# Tuning a minibinder against a DUF1795 domain protein

The binder covered a patch of a DUF1795 domain-containing protein from Armatimonadota: a sheet of greasy and charged side chains, the loops around it, and part of the N-terminal stretch. All structures and binding changes here were predicted by computation, and none was observed experimentally.

Target: MDVLLSLLCAVSFAGPRSGPASFETTPKLLTQAQTSGTLAWKRKSLEELQMSVELPVAPEKIRLELNSATMRQISQVQSYKAVVDEVLFRFTFVTYAAGAEVDLQRASDGAISNLRGTSGVTELKYKTERTKVSALEALRIEATYQFRASPVSYIALIVGDGQRLWQASAMYRTASASQEQTAKRVMASVTISKE

Starting binder, 81 residues: MEELKEEEGEIDLSEFKGFAKALYRKAEDGSLEVYIYKDDDGKPVLYAAFKYPIKEGSTDEEIAEDVINMFFMQYNSDRSL

Modelled complex:
Amino acid sequence: MDVLLSLLCAVSFAGPRSGPASFETTPKLLTQAQTSGTLAWKRKSLEELQMSVELPVAPEKIRLELNSATMRQISQVQSYKAVVDEVLFRFTFVTYAAGAEVDLQRASDGAISNLRGTSGVTELKYKTERTKVSALEALRIEATYQFRASPVSYIALIVGDGQRLWQASAMYRTASASQEQTAKRVMASVTISKE
Amino acid sequence: MEELKEEEGEIDLSEFKGFAKALYRKAEDGSLEVYIYKDDDGKPVLYAAFKYPIKEGSTDEEIAEDVINMFFMQYNSDRSL
């Protein structure tokens, strides 16, 4: 299911004039919210990420726009996104360049720093917890923040093994119990199938 | 002709680097359309458009703000690990 395409709505402007000429060709940014209550939940295998997760929609592969300093540290990156019940999910796999090993605490610090540095984010509060995913060492982040005066919740799971790092995350409205339920279901389902 | 009708609205997005504004209006089917414009050398250029169901108890502006928040959360996420 293409989150943008099946719900892609051609937008027309009244009048023959100055409507944007590119609306019919606007890429897959036109989106209608998808609800989990009308869709079948299935385990989705993201082979490029060596990861699987339960989702009621097909996740979409994306290209990350990373700065050059970050790009010099990695040899491979693959990322997917999905939107379900207005919960934003990201799933990412990174292989670091030769001679580098994953430092989970540093990766977690980086994720928090990225949130704190994002325009519109204030009042960031978080905690981290060591855990395991598929027998691999992991850090779980739970955070809340205000984005343009709206409370947002963030869950991240960062898993490391040698030069390999897996990250899954969910962002959702703090006040929405249904979004929280969807986020936690997906995040709890994350499985790493290394090799 | 490019002037907004009274049932349409505009939200300044210049706080976000590279963005100009968003416009929103109610569609024929009762959903809200939200258009996000980047700033190309002082000229607004359409970057994204959304069609969102109307939510009971919310104004058009509140819905548009929520759409904008979701857009930027995703946009910012795409630019970080």

The binder's helix lay across the target's Leu88, Phe147, Val152 and Met171, with Glu86, Arg90, Arg148 and Arg173 nearby. Each round mutated the best design so far, called the template. Mutations always refer to the binder.

## Round 1: Phe50Val + Asp78Glu

With Phe50Val + Asp78Glu, the complex was predicted to be far more stable, and this variant became the template. On a binder strand, Val50 gave up phenylalanine's contact with target Leu29. On the helix, Asp78 had paired with target Arg90; the longer Glu78 instead paired with target Lys81, lay against Ile62 and made a backbone hydrogen bond with Glu65. The binder shifted, and its Gln74 also reached Lys81. This new anchorage plausibly helped, though neither mutation was tested alone.

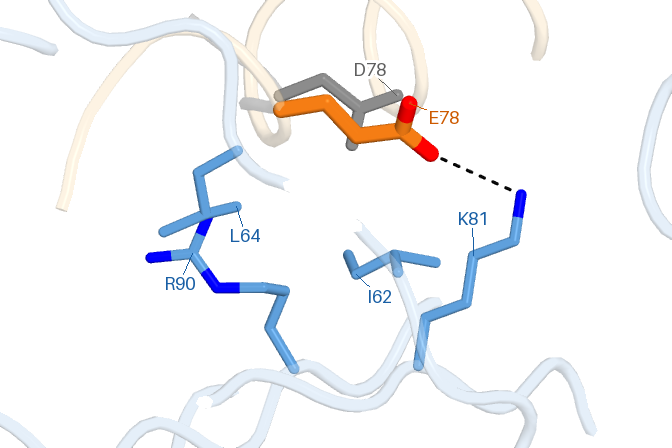
Asp78Glu near target Ile62, Lys81 and Arg90, with the old side chain gray, the new one orange and target residues blue. These views use one predicted model apiece and draw its polar contacts as dashes; the description keeps to bonds found in a majority of the models.

## Round 2: Ala49Gly + Phe71Leu + Arg79Tyr

The predicted effect of Ala49Gly + Phe71Leu + Arg79Tyr was strongly unfavorable, and the template stayed. The variant could not be placed reliably on the target. Ala49 and Phe71 had made little contact, whereas Arg79 had formed a salt bridge with target Glu65, which tyrosine cannot do. Glycine might also have loosened its strand.

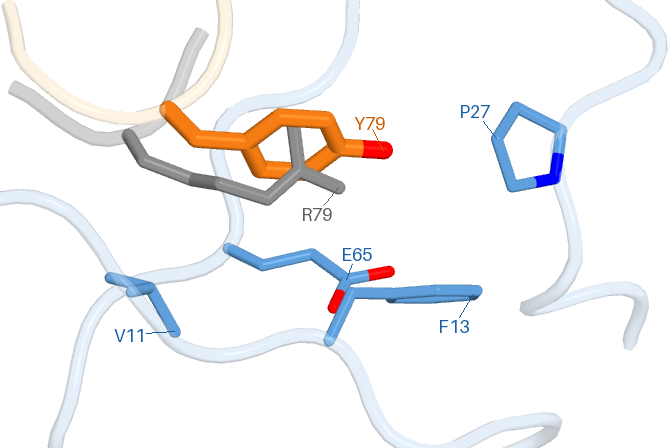
Arg79Tyr with target Phe13, Pro27 and Glu65.

## Round 3: Glu65Asn + Tyr75Trp

With Glu65Asn + Tyr75Trp in place, the binder was predicted to outperform the template, and replaced it. Helix position 65 traded a salt bridge with target Arg148 for a neutral hydrogen bond. Neither Tyr75 nor Trp75 touched the target consistently. The binder moved, but these contacts did not explain the gain.

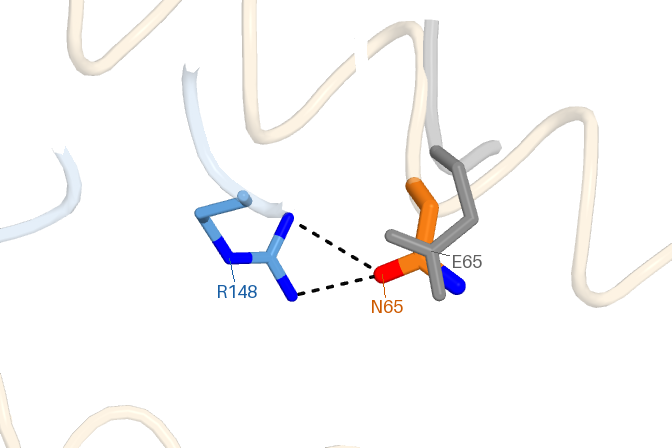
Glu65Asn beside target Arg148.

## Round 4: Ser77Asp + Arg79His

For Ser77Asp + Arg79His, modelled binding deteriorated sharply, so both were dropped. Asp77 gained a salt bridge with target Arg90 in place of serine's backbone hydrogen bond. The shorter, mostly neutral His79 lost target Glu65, and binder Glu78 lost its backbone bond to that residue too. The new ion pair apparently could not offset these losses.

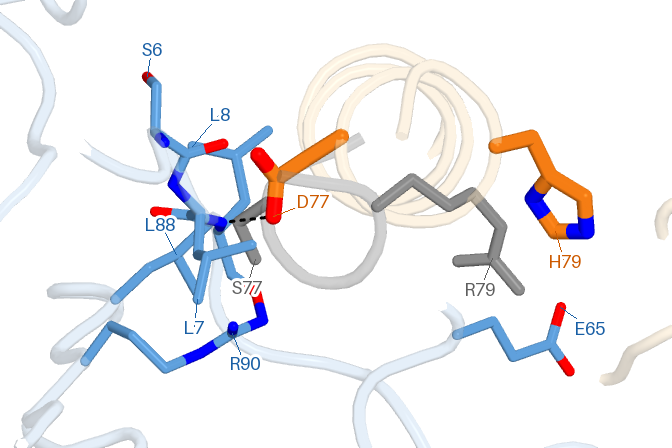
Ser77Asp and Arg79His with target Glu65, Leu88 and Arg90.

## Round 5: Tyr47Met + Arg79Met

With Tyr47Met + Arg79Met, the complex was expected to be much less stable, and the template held. Strand position 47 only grazed the target either way. Met79, long but uncharged, let go of target Glu65, while binder Glu78 slipped off Ile62 and Glu65. This suggested that arginine's charge helped secure its neighbor as well.

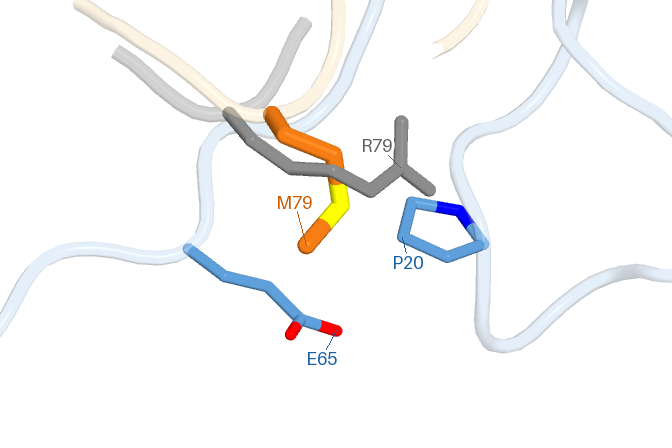
Arg79Met with target Pro20 and Glu65.

## Round 6: Leu46Ile + Pro53Gln

The computed effect of Leu46Ile + Pro53Gln was essentially null, and neither was kept. Ile46 preserved leucine's contact with target Phe13 and added Pro27, while Gln53, on the same strand, newly reached target Leu5. Extra contact with the target's N-terminal stretch brought no evident reward.

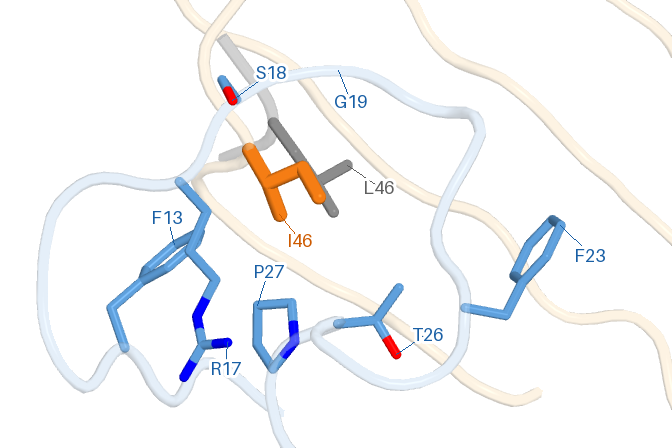
Leu46Ile among target Phe13, Phe23 and Pro27.

## Round 7: Ile11Arg + Leu46Ala

Carrying Ile11Arg + Leu46Ala, the binder fell far below the template in the prediction and was discarded. No dependable arrangement of the complex emerged. Ile11 had brushed target Arg148, so an arginine there might have been repelled. Alanine also removed most of the side chain that had rested on target Phe13.

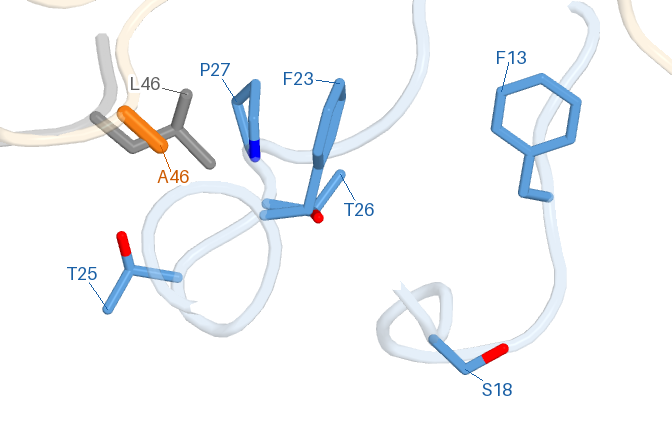
Leu46Ala among target Phe13, Phe23 and Pro27.

## Round 8: Gln74Lys + Glu78Asp + Arg79His

For Gln74Lys + Glu78Asp + Arg79His, predicted binding deteriorated greatly, leaving the template in place. Lys74 still lay on target Leu88 but lost the hydrogen bond to Lys81, a like charge. Asp78 kept the Lys81 salt bridge without reaching target Ile62 or Glu65, and His79 again lost Glu65. The binder's tail also left target Thr70 and Asn114, so the whole end appeared to loosen.

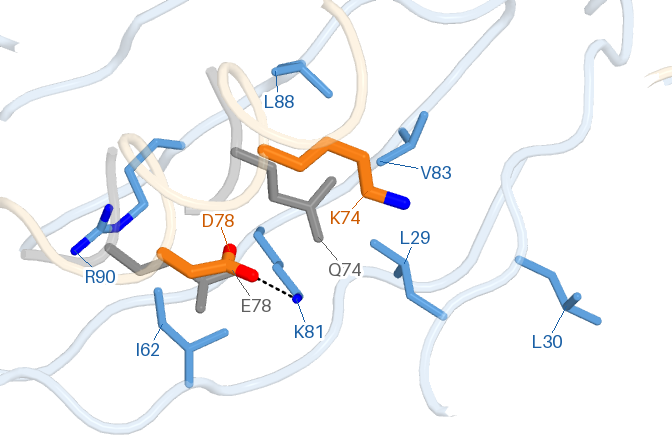
Gln74Lys and Glu78Asp near target Ile62, Lys81 and Leu88.

## Round 9: Ser77Asp + Ser80Val

With Ser77Asp + Ser80Val, the complex was predicted to be less stable, and the pair was set aside. Asp77 again paired with target Arg90 and now touched Met171. In the tail, Val80 lost serine's hold on target Asn114. Backbone hydrogen bonds from binder positions 77, 80 and 81 to Arg90 disappeared, which may have outweighed the salt bridge.

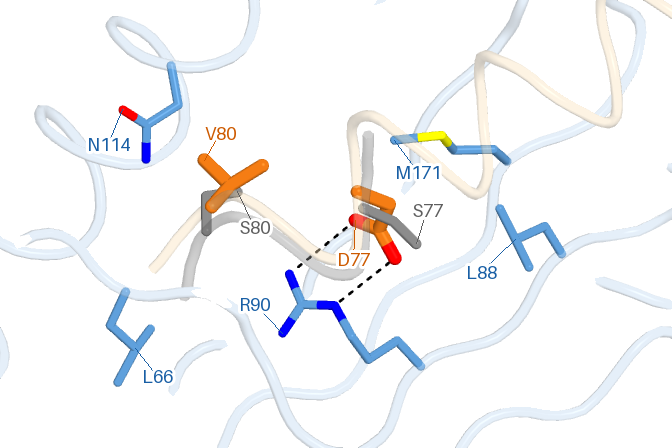
Ser80Val and Ser77Asp with target Arg90, Asn114 and Met171.

## Round 10: Tyr52Lys + Asp66Glu + Phe72Leu

The modelled effect of Tyr52Lys + Asp66Glu + Phe72Leu was favorable, giving a new template. On the strand, Lys52 turned a hydrogen bond with target Glu86 into a salt bridge. On the helix, the longer Glu66 paired with target Arg173, though it also approached the like-charged Glu86, and Leu72 kept the contact with target Phe147. Better charge matching may have helped, even as binder Glu15 lost Arg148 and Gln74 lost Lys81.

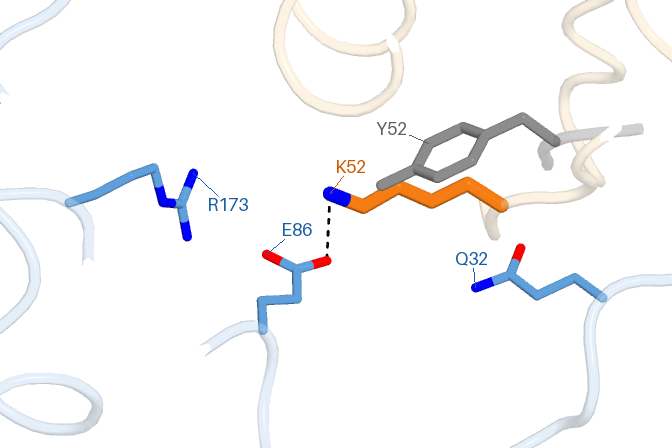
Tyr52Lys near target Glu86 and Arg173.

## Round 11: Tyr24Arg + Leu46Phe + Asn65Tyr

With Tyr24Arg + Leu46Phe + Asn65Tyr in place, the binder was predicted to underperform the template badly, and was rejected. Its position on the target was too uncertain to read contacts from. Tyr24 had lain away from the interface and Leu46 at its fringe, while Asn65 had hydrogen-bonded to target Arg148. The bulkier residues might have disturbed that bond or the binder's own fold.

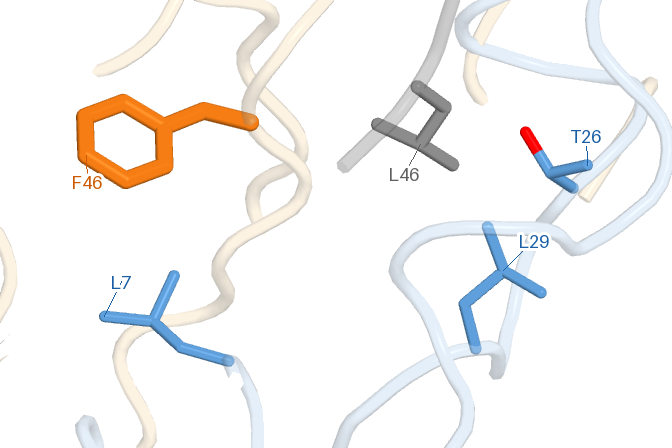
Leu46Phe, with the variant laid onto the earlier design's pose, near target Leu7, Thr26 and Leu29.

## Round 12: Val50Leu + Ser77Asn

For Val50Leu + Ser77Asn, computed binding remained about the same, and the template stood. Leu50 reached target Leu29 and Leu30, where valine had no lasting contact. Asn77 kept the backbone bond to target Arg90, hydrogen-bonded to the Phe89 backbone and touched Met171. Losses elsewhere, including binder Asn76 on target Thr118, may have cancelled these gains.

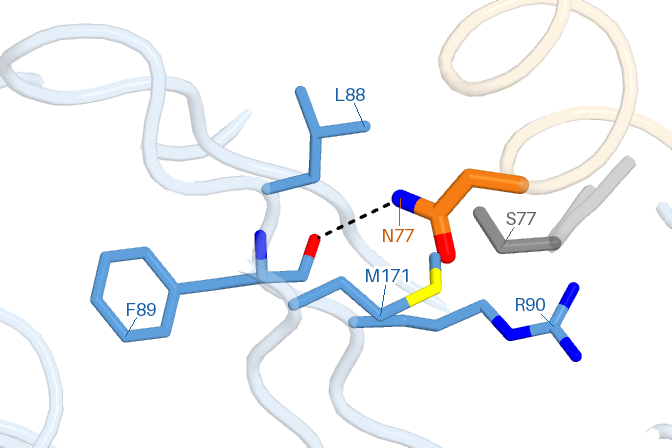
Ser77Asn with target Phe89, Arg90 and Met171.

## Round 13: Tyr24Phe + Leu46Ala

With Tyr24Phe + Leu46Ala, the complex was expected to be less stable, so neither was retained. Position 24 remained clear of the target, and Ala46 lost leucine's faint contacts. The binder shifted, separating its Lys52 from target Glu86 and its Tyr35 from target Phe23. Any harm was probably indirect, perhaps through the packing of the binder's strands.

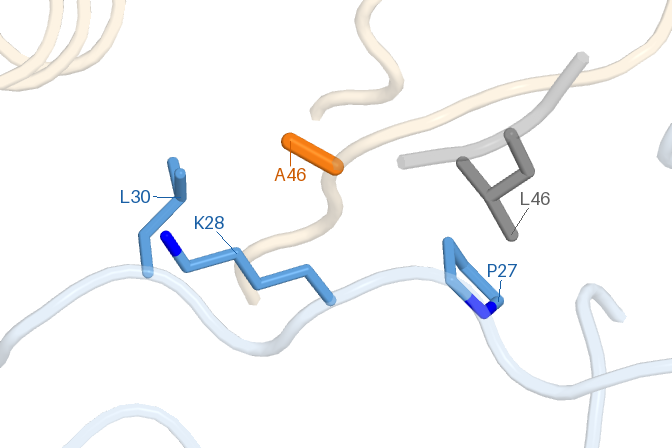
Leu46Ala, with the old binder laid onto the new pose, near target Pro27, Lys28 and Leu30.

## Round 14: Tyr37Phe + Tyr47Asp

The predicted effect of Tyr37Phe + Tyr47Asp was negligible, and the template was unchanged. Strand position 37 stayed out of contact, and Asp47, like the tyrosine before it, merely skimmed the target. Tolerance of so drastic a swap pointed to Arg79Met as the likelier cause of the drop in round 5.

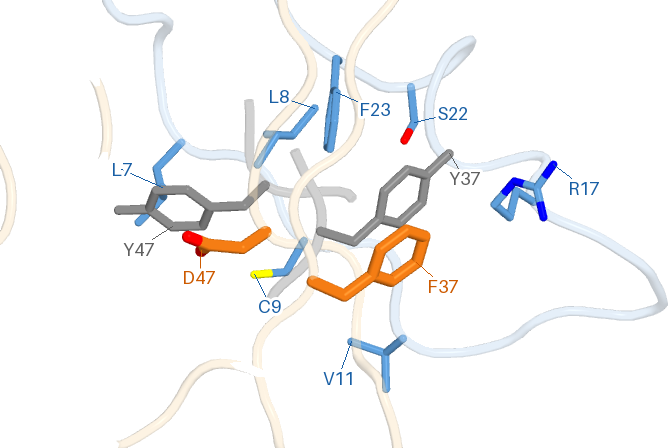
Tyr47Asp and Tyr37Phe near target Leu7, Val11 and Phe23.

## Round 15: Leu13Lys + Gln74Leu

Bearing Leu13Lys + Gln74Leu, the binder trailed the template by a wide predicted margin and went no further. In a loop, Lys13 lost leucine's slight contact with target Arg148. Leu74, though greasier than glutamine, left target Val3 and hardly met Leu88. Binder Phe16 and Asn65 also lost Arg148, perhaps because the added positive charge unsettled that region.

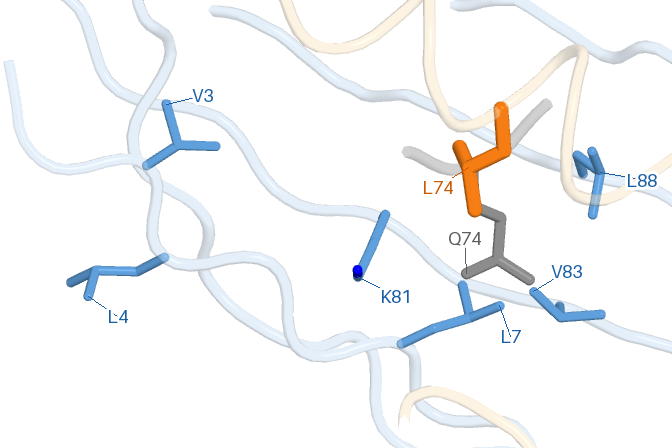
Gln74Leu near target Val3, Lys81 and Leu88.

## Round 16: Lys52Tyr + Ser77Glu

For Lys52Tyr + Ser77Glu, modelled binding was roughly unchanged, and the template was kept. Tyr52 returned to a hydrogen bond with target Glu86. Glu77 touched target Met171 and formed a salt bridge with Arg90 while, unlike aspartate, preserving the backbone bond. A gain there might have balanced a loss at position 52, or both might have mattered little.

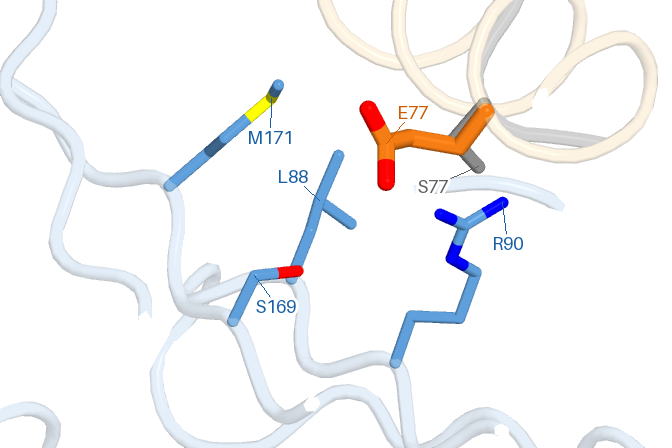
Ser77Glu with target Leu88, Arg90 and Met171.

## Round 17: Tyr35Met + Asn65Glu + Met73Trp

With Tyr35Met + Asn65Glu + Met73Trp, the complex was predicted to be less stable, and the variant was dropped. Met35 lost target Phe23, and binder Glu65 restored the salt bridge with Arg148. Trp73 kept target Phe147 and Val152 and added Met171 and Tyr172. Its bulk may have displaced the helix, since binder Asn69, Met70 and Glu78 lost target Ser150, Leu88 and Ile62, respectively.

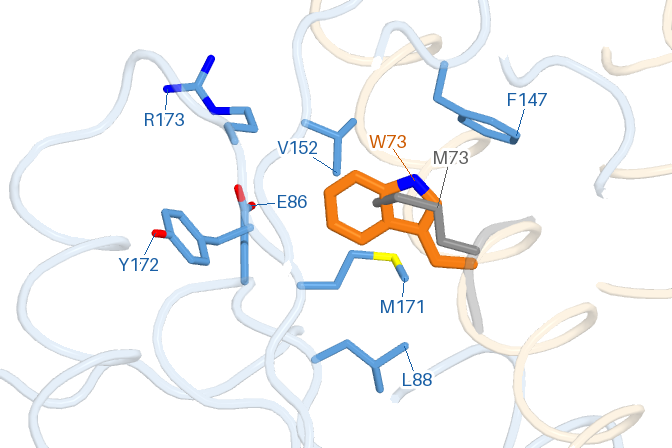
Met73Trp among target Phe147, Val152, Met171 and Tyr172.

## The resulting design

The best design came from round 10 and carried Phe50Val + Tyr52Lys + Glu65Asn + Asp66Glu + Phe72Leu + Tyr75Trp + Asp78Glu. It was predicted to bind far better than the starting binder, with a confidently modelled interface.

Final binder: MEELKEEEGEIDLSEFKGFAKALYRKAEDGSLEVYIYKDDDGKPVLYAAVKKPIKEGSTDEEIANEVINMFLMQWNSERSL

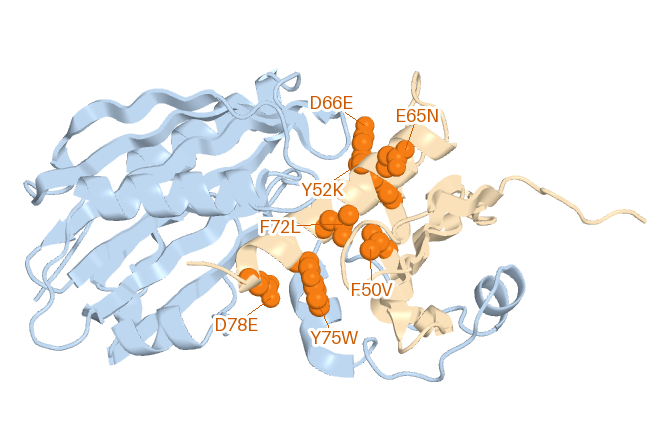
The final complex, with the target pale blue, the binder pale orange and side chains that differ from the start as orange spheres.

## What the target wanted

The predictions favored a helix with flexible hydrophobic side chains at its center: Met70 on target Val83 and Leu88, and Leu72 and Met73 on Phe147, joined by the binder's loop residue Phe16. Neutral amides accompanied them, with Asn65 and Asn69 at target Arg148 and Gln74 on Leu88.

At the edges, they favored long, complementary charges. Binder Arg79 faced target Glu65, and every variant replacing it fared far worse in prediction. Glu78 beside it reached the target's Ile62 and the Glu65 backbone. Glu66 faced target Arg173, and Lys52 faced Glu86, although tyrosine there was tolerated alongside Glu77. Position 77 accepted serine, asparagine or glutamate, all of which kept the backbone bond to target Arg90.

The predictions argued against aspartate at 77, leucine or lysine at 74, alanine or phenylalanine at 46, aromatic bulk at 65 or 73, and new positive charges near target Arg148. Extra contacts with the target's N-terminal stretch showed no clear benefit. Because mutations always came in groups, each of these preferences remained an inference.